# Side-chain replacements in a minibinder for archaeal Spt5

Target, the archaeal transcription elongation factor Spt5: MDTDEGQQKRFYAVRTTIGQEKNAATMIYSRLGKMDLGIQSILVTPELRGYIVIEADDATEIEKVLPGISHIRGIVEGNMEIGEIEKFLEPVSAVAKVNLGDIVEFTSGPFKGSRARVTKVDEAKEEITVVLFEATVPIPVTVSGSDIRVVVKED

Starting binder, 84 residues: MSQRQIEIKAIKELMKKSPRILLEFEVSKDGRYVSAKITAENGDILELVIDEDGEIVDLYEYAAGPGKSLAELFYEYAREIERQ

Here is the predicted structure of the unmutated complex.
């Protein structure tokens, strides 16, 4: 079996000042070109506000590159497996956080700017069914979850 | 496995198998688009925007040298993953 035998992939979260993730990552990456460190990759994603992810042999390799780099607040204790990182590399369903009774606002289409209450969620089709607030008759409308945003959550 | 899942796995292979990758990865708020910018130590760049059907709707590449580019590696990995 030809695998990545003998080497465990280790991912570390590095805490940054919120909004400075890309800047910190870029400075680290630039410095890596001058050093022979066991750092394989850097991941920046808006899903992780205040953090960047660094793939390294261990945390001590990361500690060697951080001194003097602005906006770094430290390495989070422990490491992550690739499976945990993969969650940030997967699209989230357009309806995953939409619940029955939530109030949504249309972001596109003929109803843009209007608000409605969710009456049905179809996860498989990534669609929701809503009733517009301003309708005199409660007519259900089914739209893509991509065409709305949640503006008020029902508990 | 969807075409977009194959392409995301190919991006993961680039990150794991290419030396010193900076990956900037974003999923749009509605989940419809995946954007990735991959920068390699030799100066190669690959930028991709992938829609929910797996169509690459935007692509930028810069190949700094004569070897396989990040784009060529991406497609090679995607084909390998699809065969699995």
């Amino acid at each position: 079996m030809d695998t990545d035998e003998g080497q465990q992939k280790r991912f570390y979260a590095v805490r940054t000042t919120i909004g400075q993730e890309k800047n910190a990552a870029t400075m680290i990456y630039s410095r890596l070109g001058k050093m022979d460190l066991g750092i394989q990759s850097i991941l920046v994603t808006p899903e992780l506000r205040g953090y960047i992810v660094i793939e390294a042999d261990d945390a001590t390799e990361i500690e060697k590159v951080l001194p003097g780099i602005s906006h770094i607040r430290g390495i989070v204790e422990g490491n992550m497996e690739i499976g945990e990182i993969e969650k940030f590399l997967e699209p989230v369903s357009a309806v995953a956080k939409v619940n029955l009774g939530d109030i949504v606002e249309f972001t596109s289409g003929p109803f843009k700017g209007s608000r409605a209450r969710v009456t049905k969620v179809d996860e498989a089709k990534e669609e929701i069914t809503v009733v517009l607030f301003e309708a005199t008759v409660p007519i259900p409308v089914t739209v893509s979850g991509s065409d709305i945003r949640v503006v008020v959550k029902e508990d | 496995m969807s075409q977009r899942q194959i392409e995301i796995k190919a991006i993961k292979e680039l990150m794991k198998k290419s030396p010193r990758i900076l990956l900037e990865f974003e999923v749009s708020k509605d989940g419809r688009y995946v954007s990735a910018k991959i920068t390699a130590e030799n100066g190669d760049i690959l930028e991709l925007v992938i829609d929910e059907d797996g169509e690459i709707v935007d692509l930028y590449e810069y190949a700094a040298g004569p070897g396989k580019s990040l784009a060529e590696l991406f497609y090679e990995y995607a084909r390998e993953i699809e065969r699995q």

The binder's first strand pairs with the target strand from Gln40 to Val44. Its first helix lies against target Phe11, Glu86, Leu89 and Pro91, while its sheet and loops meet the target helix bearing Lys22, Tyr29 and Leu32.

Every structure and binding outcome described here is computed rather than measured. Each variant is compared with the template, the best design up to that point.

## Arginine 20 to phenylalanine

Q: How does phenylalanine fare in place of the binder's loop residue Arg20?

A: It is strongly disfavored by the calculation. Arg20 rests on target Leu32 and hydrogen-bonds to the backbone of Leu32, Met35 and Leu37. A phenyl ring cannot supply those bonds, which may be why no reliable binding arrangement emerges.

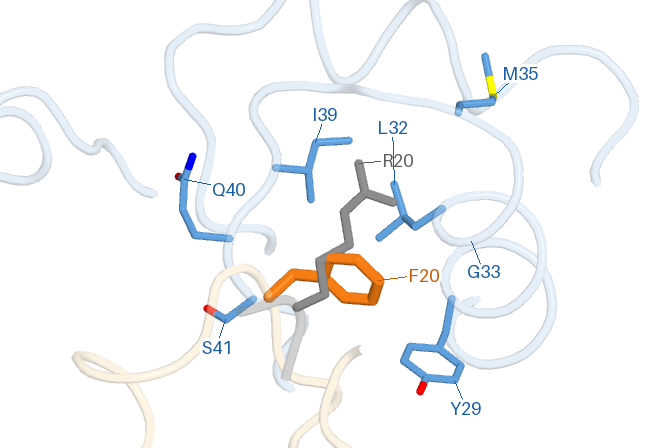
Arginine 20 (gray, old) to phenylalanine (orange, new), with target Tyr29, Leu32, Met35 and Gln40 in blue. Each close-up shows one of several predicted models, with close polar atoms joined by dashes; the description keeps to bonds found in a majority of the models.

## Lysine 16 to aspartate

Q: What follows when aspartate reverses the charge of Lys16 in the binder's first helix?

A: The replacement is predicted to be neutral and is not kept. Lysine only grazes target Gln40, and aspartate only grazes target Lys9, so neither charge seems engaged. Binder Ser18 loses its backbone hydrogen bond to Gln40 without evident cost.

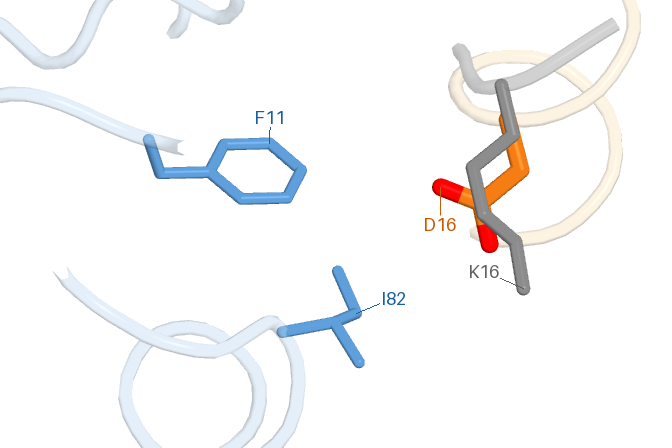
Lysine 16 to aspartate, near target Phe11 and Ile82.

## Proline 19 to alanine

Q: Does it matter if the binder's loop residue Pro19 becomes alanine?

A: Alanine is predicted to be tolerated, and the template stays. Both residues merely brush target Gln40. Binder Lys16 gains packing against target Ile82, while binder Ser18 loses its bond to Gln40.

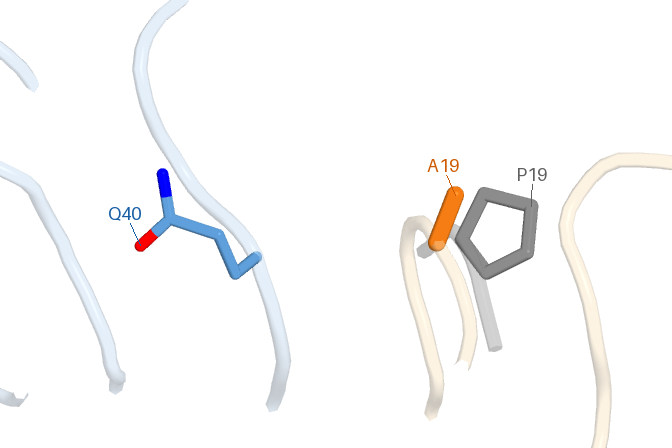
Proline 19 to alanine, beside target Gln40.

## Aspartate 30 to histidine

Q: What does histidine do in place of Asp30, in the loop after the binder's first strand?

A: It is predicted to be deleterious, and the complex cannot be modelled with confidence. Asp30 has no persistent target contact, so contacts do not explain the result.

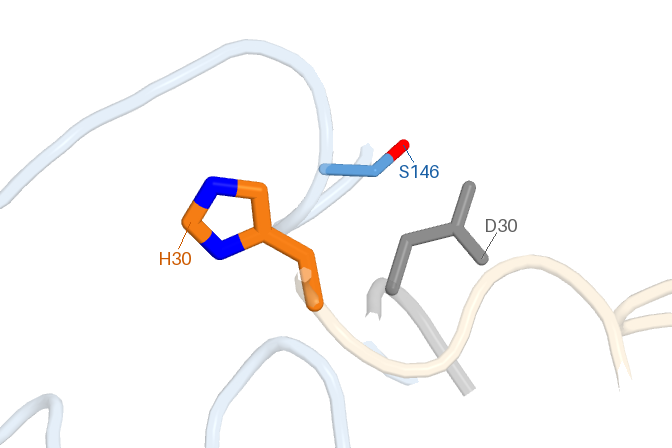
Aspartate 30 to histidine, with target Ser146.

## Phenylalanine 25 to tyrosine

Q: How does tyrosine compare with Phe25 on the binder's first strand?

A: It is predicted to stabilize the complex and enters the template. Tyr25 keeps the backbone bonds to target Val44 and Thr45 and the packing against Leu89. It adds a hydrogen bond to the Leu89 backbone, presumably through its hydroxyl, a likely source of the gain.

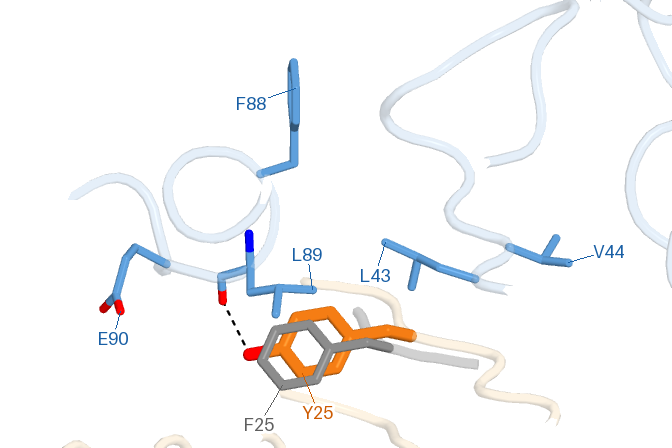
Phenylalanine 25 to tyrosine, among target Leu43, Val44, Phe88 and Leu89.

## Glycine 31 to proline

Q: What comes of exchanging the binder's flexible loop residue Gly31 for proline?

A: Predicted binding is about the same, so glycine stays. Its faint contacts with target Pro91 and Val92 disappear in the variant, while binder Arg32 gains a hydrogen bond to the Val92 backbone.

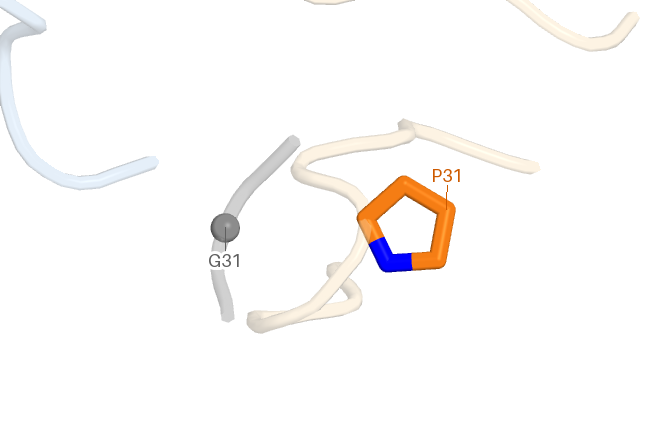
Glycine 31 to proline, with the old binder overlaid on the new pose and no target residue near enough to draw.

## Leucine 23 to phenylalanine

Q: How does the binder's pairing strand respond when Leu23 becomes phenylalanine?

A: The variant is predicted to bind far worse and has no dependable placement on the target. Leu23 forms backbone bonds with target Ile42 and Val44 and lies against Leu43. A bulkier ring probably cannot fit without disturbing that pairing.

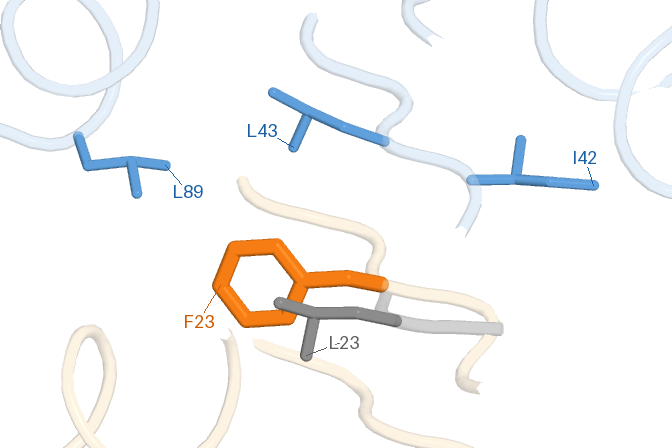
Leucine 23 to phenylalanine, with target Ile42, Leu43 and Leu89.

## Arginine 20 to tyrosine

Q: What happens when tyrosine, a ring with a hydroxyl, replaces binder Arg20?

A: It is predicted to be highly damaging, again leaving the binding arrangement uncertain. One hydroxyl seems a poor substitute for arginine's guanidinium group, which can bond to the target backbone at Leu32, Met35 and Leu37 together.

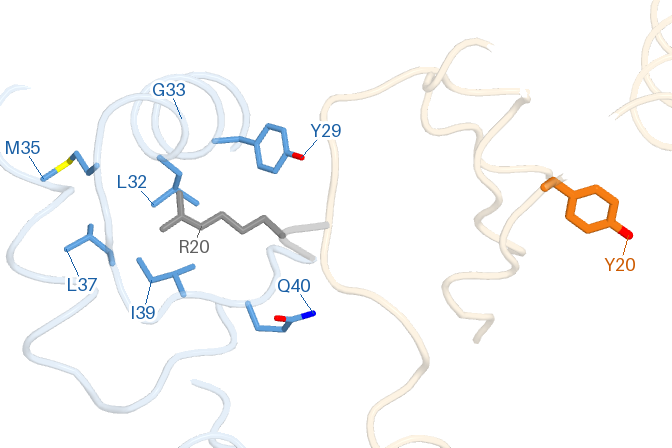
Arginine 20 to tyrosine, overlaid on the earlier design's pose, with target Tyr29, Leu32, Met35 and Leu37.

## Serine 18 to glutamate

Q: What is the effect of glutamate in place of Ser18, just after the binder's first helix?

A: It is favored by the calculation and carried forward. Ser18 has a backbone hydrogen bond to target Gln40, whereas Glu18 holds no lasting target contact in this variant. The contacts leave the gain unexplained.

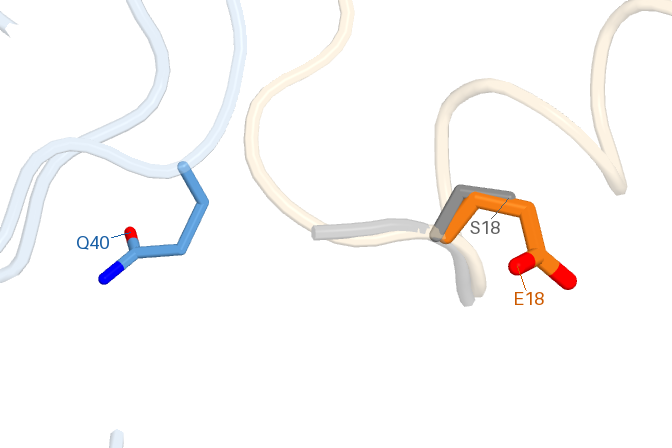
Serine 18 to glutamate, near target Gln40.

## Methionine 15 to leucine

Q: How does leucine compare with Met15 in the binder's first helix?

A: It is predicted to destabilize the complex. In the template, Met15 lightly touches target Phe11, Ser41, Glu55 and Ile82, while leucine settles against Ser41. Methionine's flexible, unbranched chain may suit this space better.

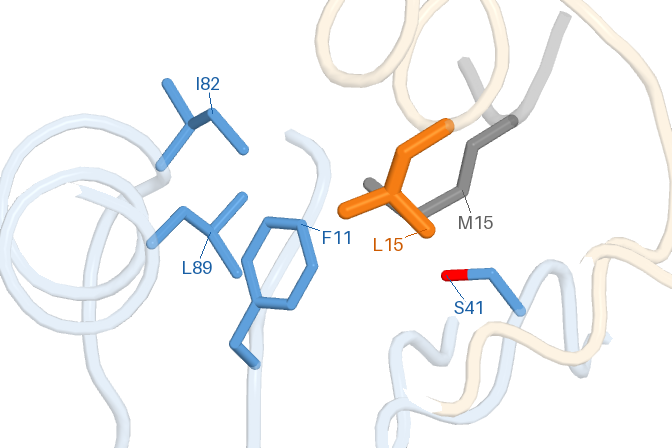
Methionine 15 to leucine, among target Phe11, Ser41, Ile82 and Leu89.

## Lysine 12 to glutamine

Q: What follows when glutamine removes the charge of Lys12 in the same helix?

A: The predicted effect is neutral, and the template is unchanged. Glutamine keeps the packing against target Leu89 but gives up that against Glu86, along with salt bridges to Glu86 and Glu90. Those bridges apparently add little net benefit.

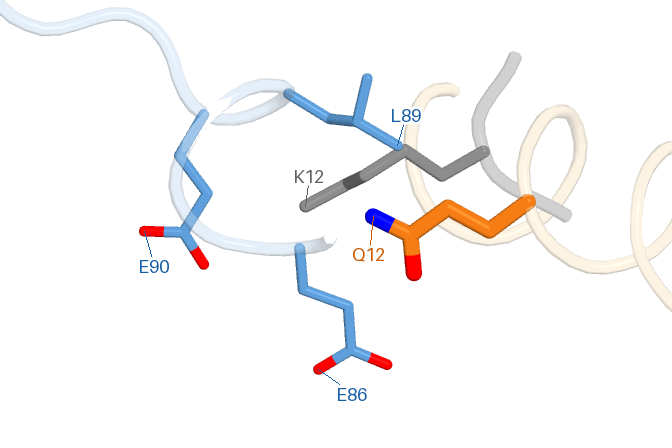
Lysine 12 to glutamine, with target Glu86, Leu89 and Glu90.

## Isoleucine 8 to arginine

Q: How does arginine fare at binder Ile8, one helical turn earlier?

A: The calculation strongly disfavors it. Ile8 sits against target Pro91. Arginine reaches both Glu90 and Pro91, but binder Arg4 loses its own hold on Pro91, perhaps because the long, positive newcomer crowds or repels it.

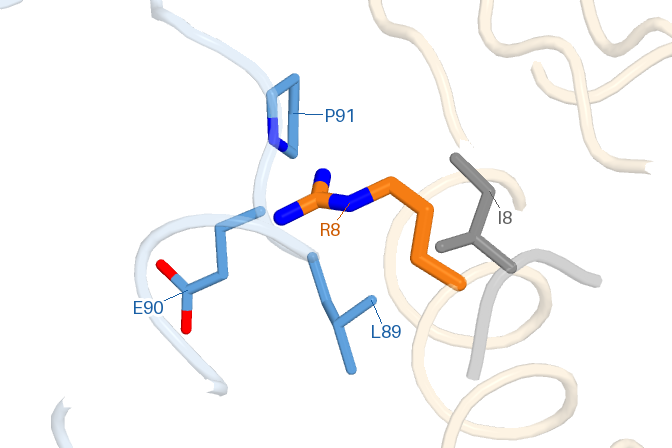
Isoleucine 8 to arginine, beside target Leu89, Glu90 and Pro91.

## Arginine 4 to tyrosine

Q: What does tyrosine do in place of Arg4, near the start of the binder's first helix?

A: It is predicted to be severely deleterious. Tyrosine lies against target Pro91 as arginine does, but binder Val27 loses its packing there. The rigid ring may disturb how the binder closes around that proline.

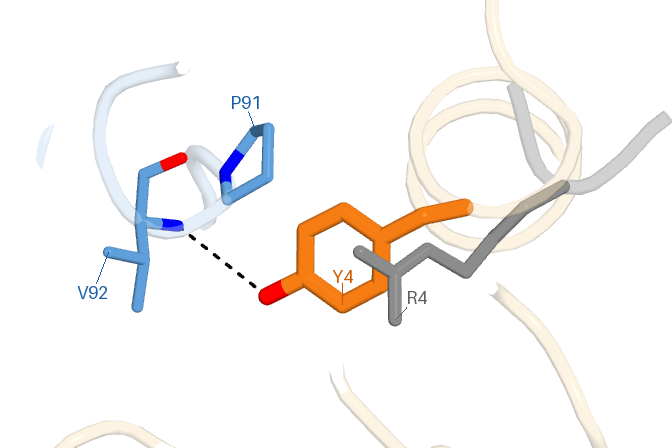
Arginine 4 to tyrosine, with target Pro91 and Val92.

## Arginine 4 to leucine

Q: And what if binder Arg4 becomes leucine?

A: This variant is predicted to bind worse, though the loss is smaller than with tyrosine. Leucine scarcely reaches target Pro91, suggesting that arginine's length helps it pack there.

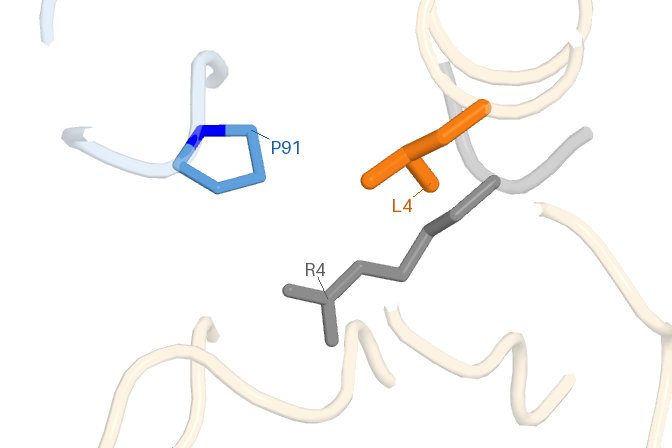
Arginine 4 to leucine, near target Pro91.

## Lysine 12 to leucine

Q: What happens when hydrophobic leucine replaces binder Lys12?

A: It is predicted to be highly advantageous and joins the template. Leucine gives up the salt bridges but still packs against target Glu86 and Leu89. Binder Lys9 now bridges to Glu86, and binder Met15 packs against target Ser41. Since glutamine is neutral here, the gain probably reflects leucine's nonpolar shape and these adjustments more than charge removal.

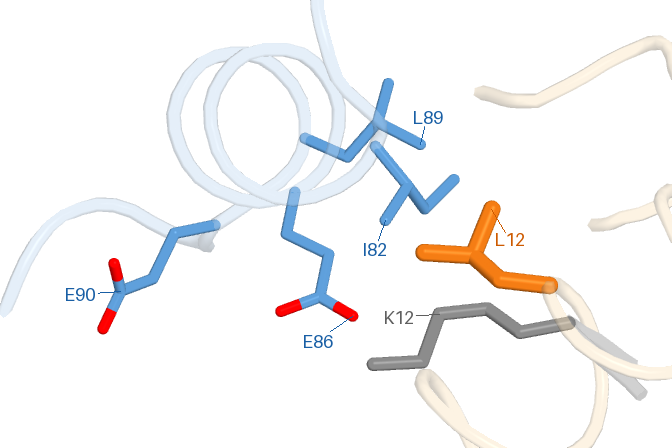
Lysine 12 to leucine, among target Ile82, Glu86, Leu89 and Glu90.

## Lysine 16 to histidine

Q: How does histidine compare with the binder's helical Lys16?

A: It is predicted to be beneficial and is retained. Like lysine in this template, it has a backbone bond to target Gln40 and packs against Ile82. It also hydrogen-bonds to and rests on target Glu55, which plausibly explains the gain. Meanwhile, binder Lys9 gains packing on target Glu86, and binder Leu12 loses it on target Leu89.

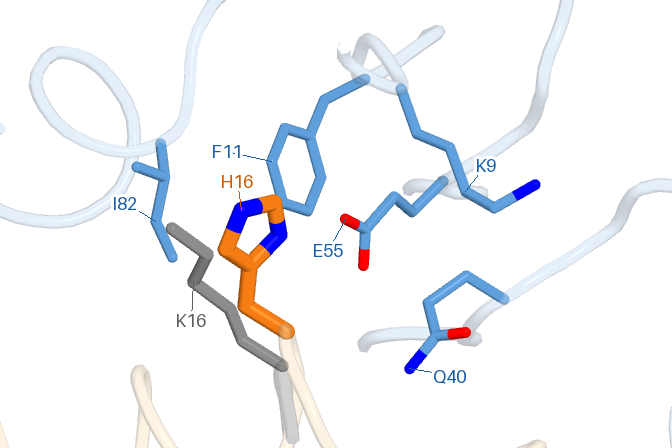
Lysine 16 to histidine, with target Phe11, Gln40, Glu55 and Ile82.

## Glutamate 41 to glutamine

Q: What comes of turning the binder's loop residue Glu41 into glutamine?

A: The calculation shows no clear preference, so glutamate remains. Glutamine keeps the backbone bond to target Tyr29, packs against it, and adds hydrogen bonds to the backbone of Tyr29 and Gly33. Extra contacts need not improve predicted binding.

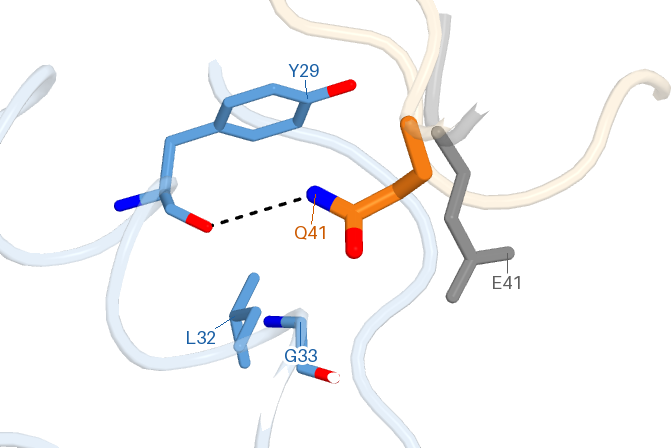
Glutamate 41 to glutamine, beside target Tyr29, Leu32 and Gly33.

## Isoleucine 8 to leucine

Q: Does it matter if the binder's helical Ile8 becomes its isomer, leucine?

A: The replacement is predicted to be tolerated but is not adopted. Packing shifts from target Pro91 to Glu90. Unlike arginine, a similarly sized aliphatic side chain appears to leave its neighbors undisturbed.

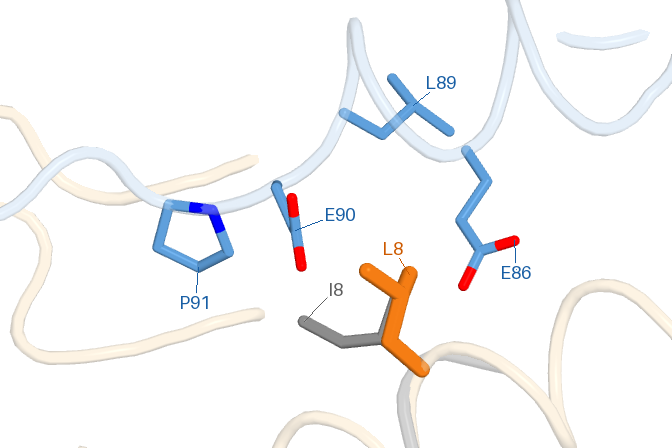
Isoleucine 8 to leucine, with target Glu86, Leu89, Glu90 and Pro91.

## The overall best design

The last template carries Leu12, His16, Glu18 and Tyr25. It is predicted to bind far better than the starting design, with a confidently modelled interface.

Final binder: MSQRQIEIKAILELMHKEPRILLEYEVSKDGRYVSAKITAENGDILELVIDEDGEIVDLYEYAAGPGKSLAELFYEYAREIERQ

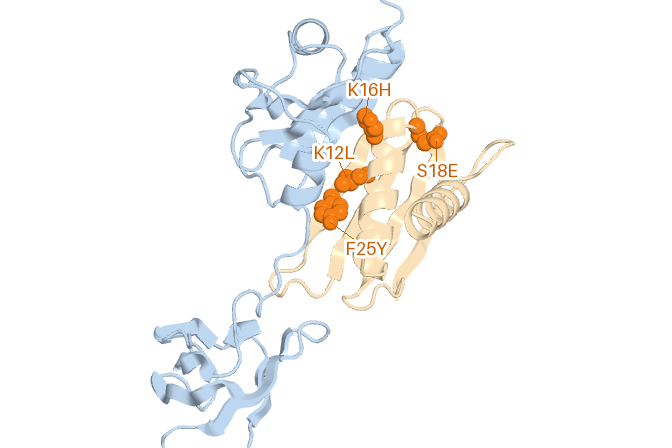
The final complex, with the target pale blue, the binder pale orange and side chains that differ from the start as orange spheres.

## What Spt5 wants from a binder

The predictions favor a binder strand paired with target Gln40 to Val44, with leucine at binder position 23 and tyrosine at 25 to reach the target's Leu89 backbone. Just before that strand, they favor arginine at 20, bonding to the target backbone around Leu32, Met35 and Leu37.

Along the binder's helix, they favor arginine at 4 and an aliphatic residue at 8 near target Pro91, leucine at 12, methionine at 15, and histidine at 16 facing target Glu55. In the binder's loops, glutamate at 18 and aspartate at 30 are preferred for reasons the contacts do not reveal.

The calculations weigh most heavily against aromatic rings at binder positions 4, 20 and 23 and arginine at 8, and less heavily against leucine at 4 or 15 and histidine at 30.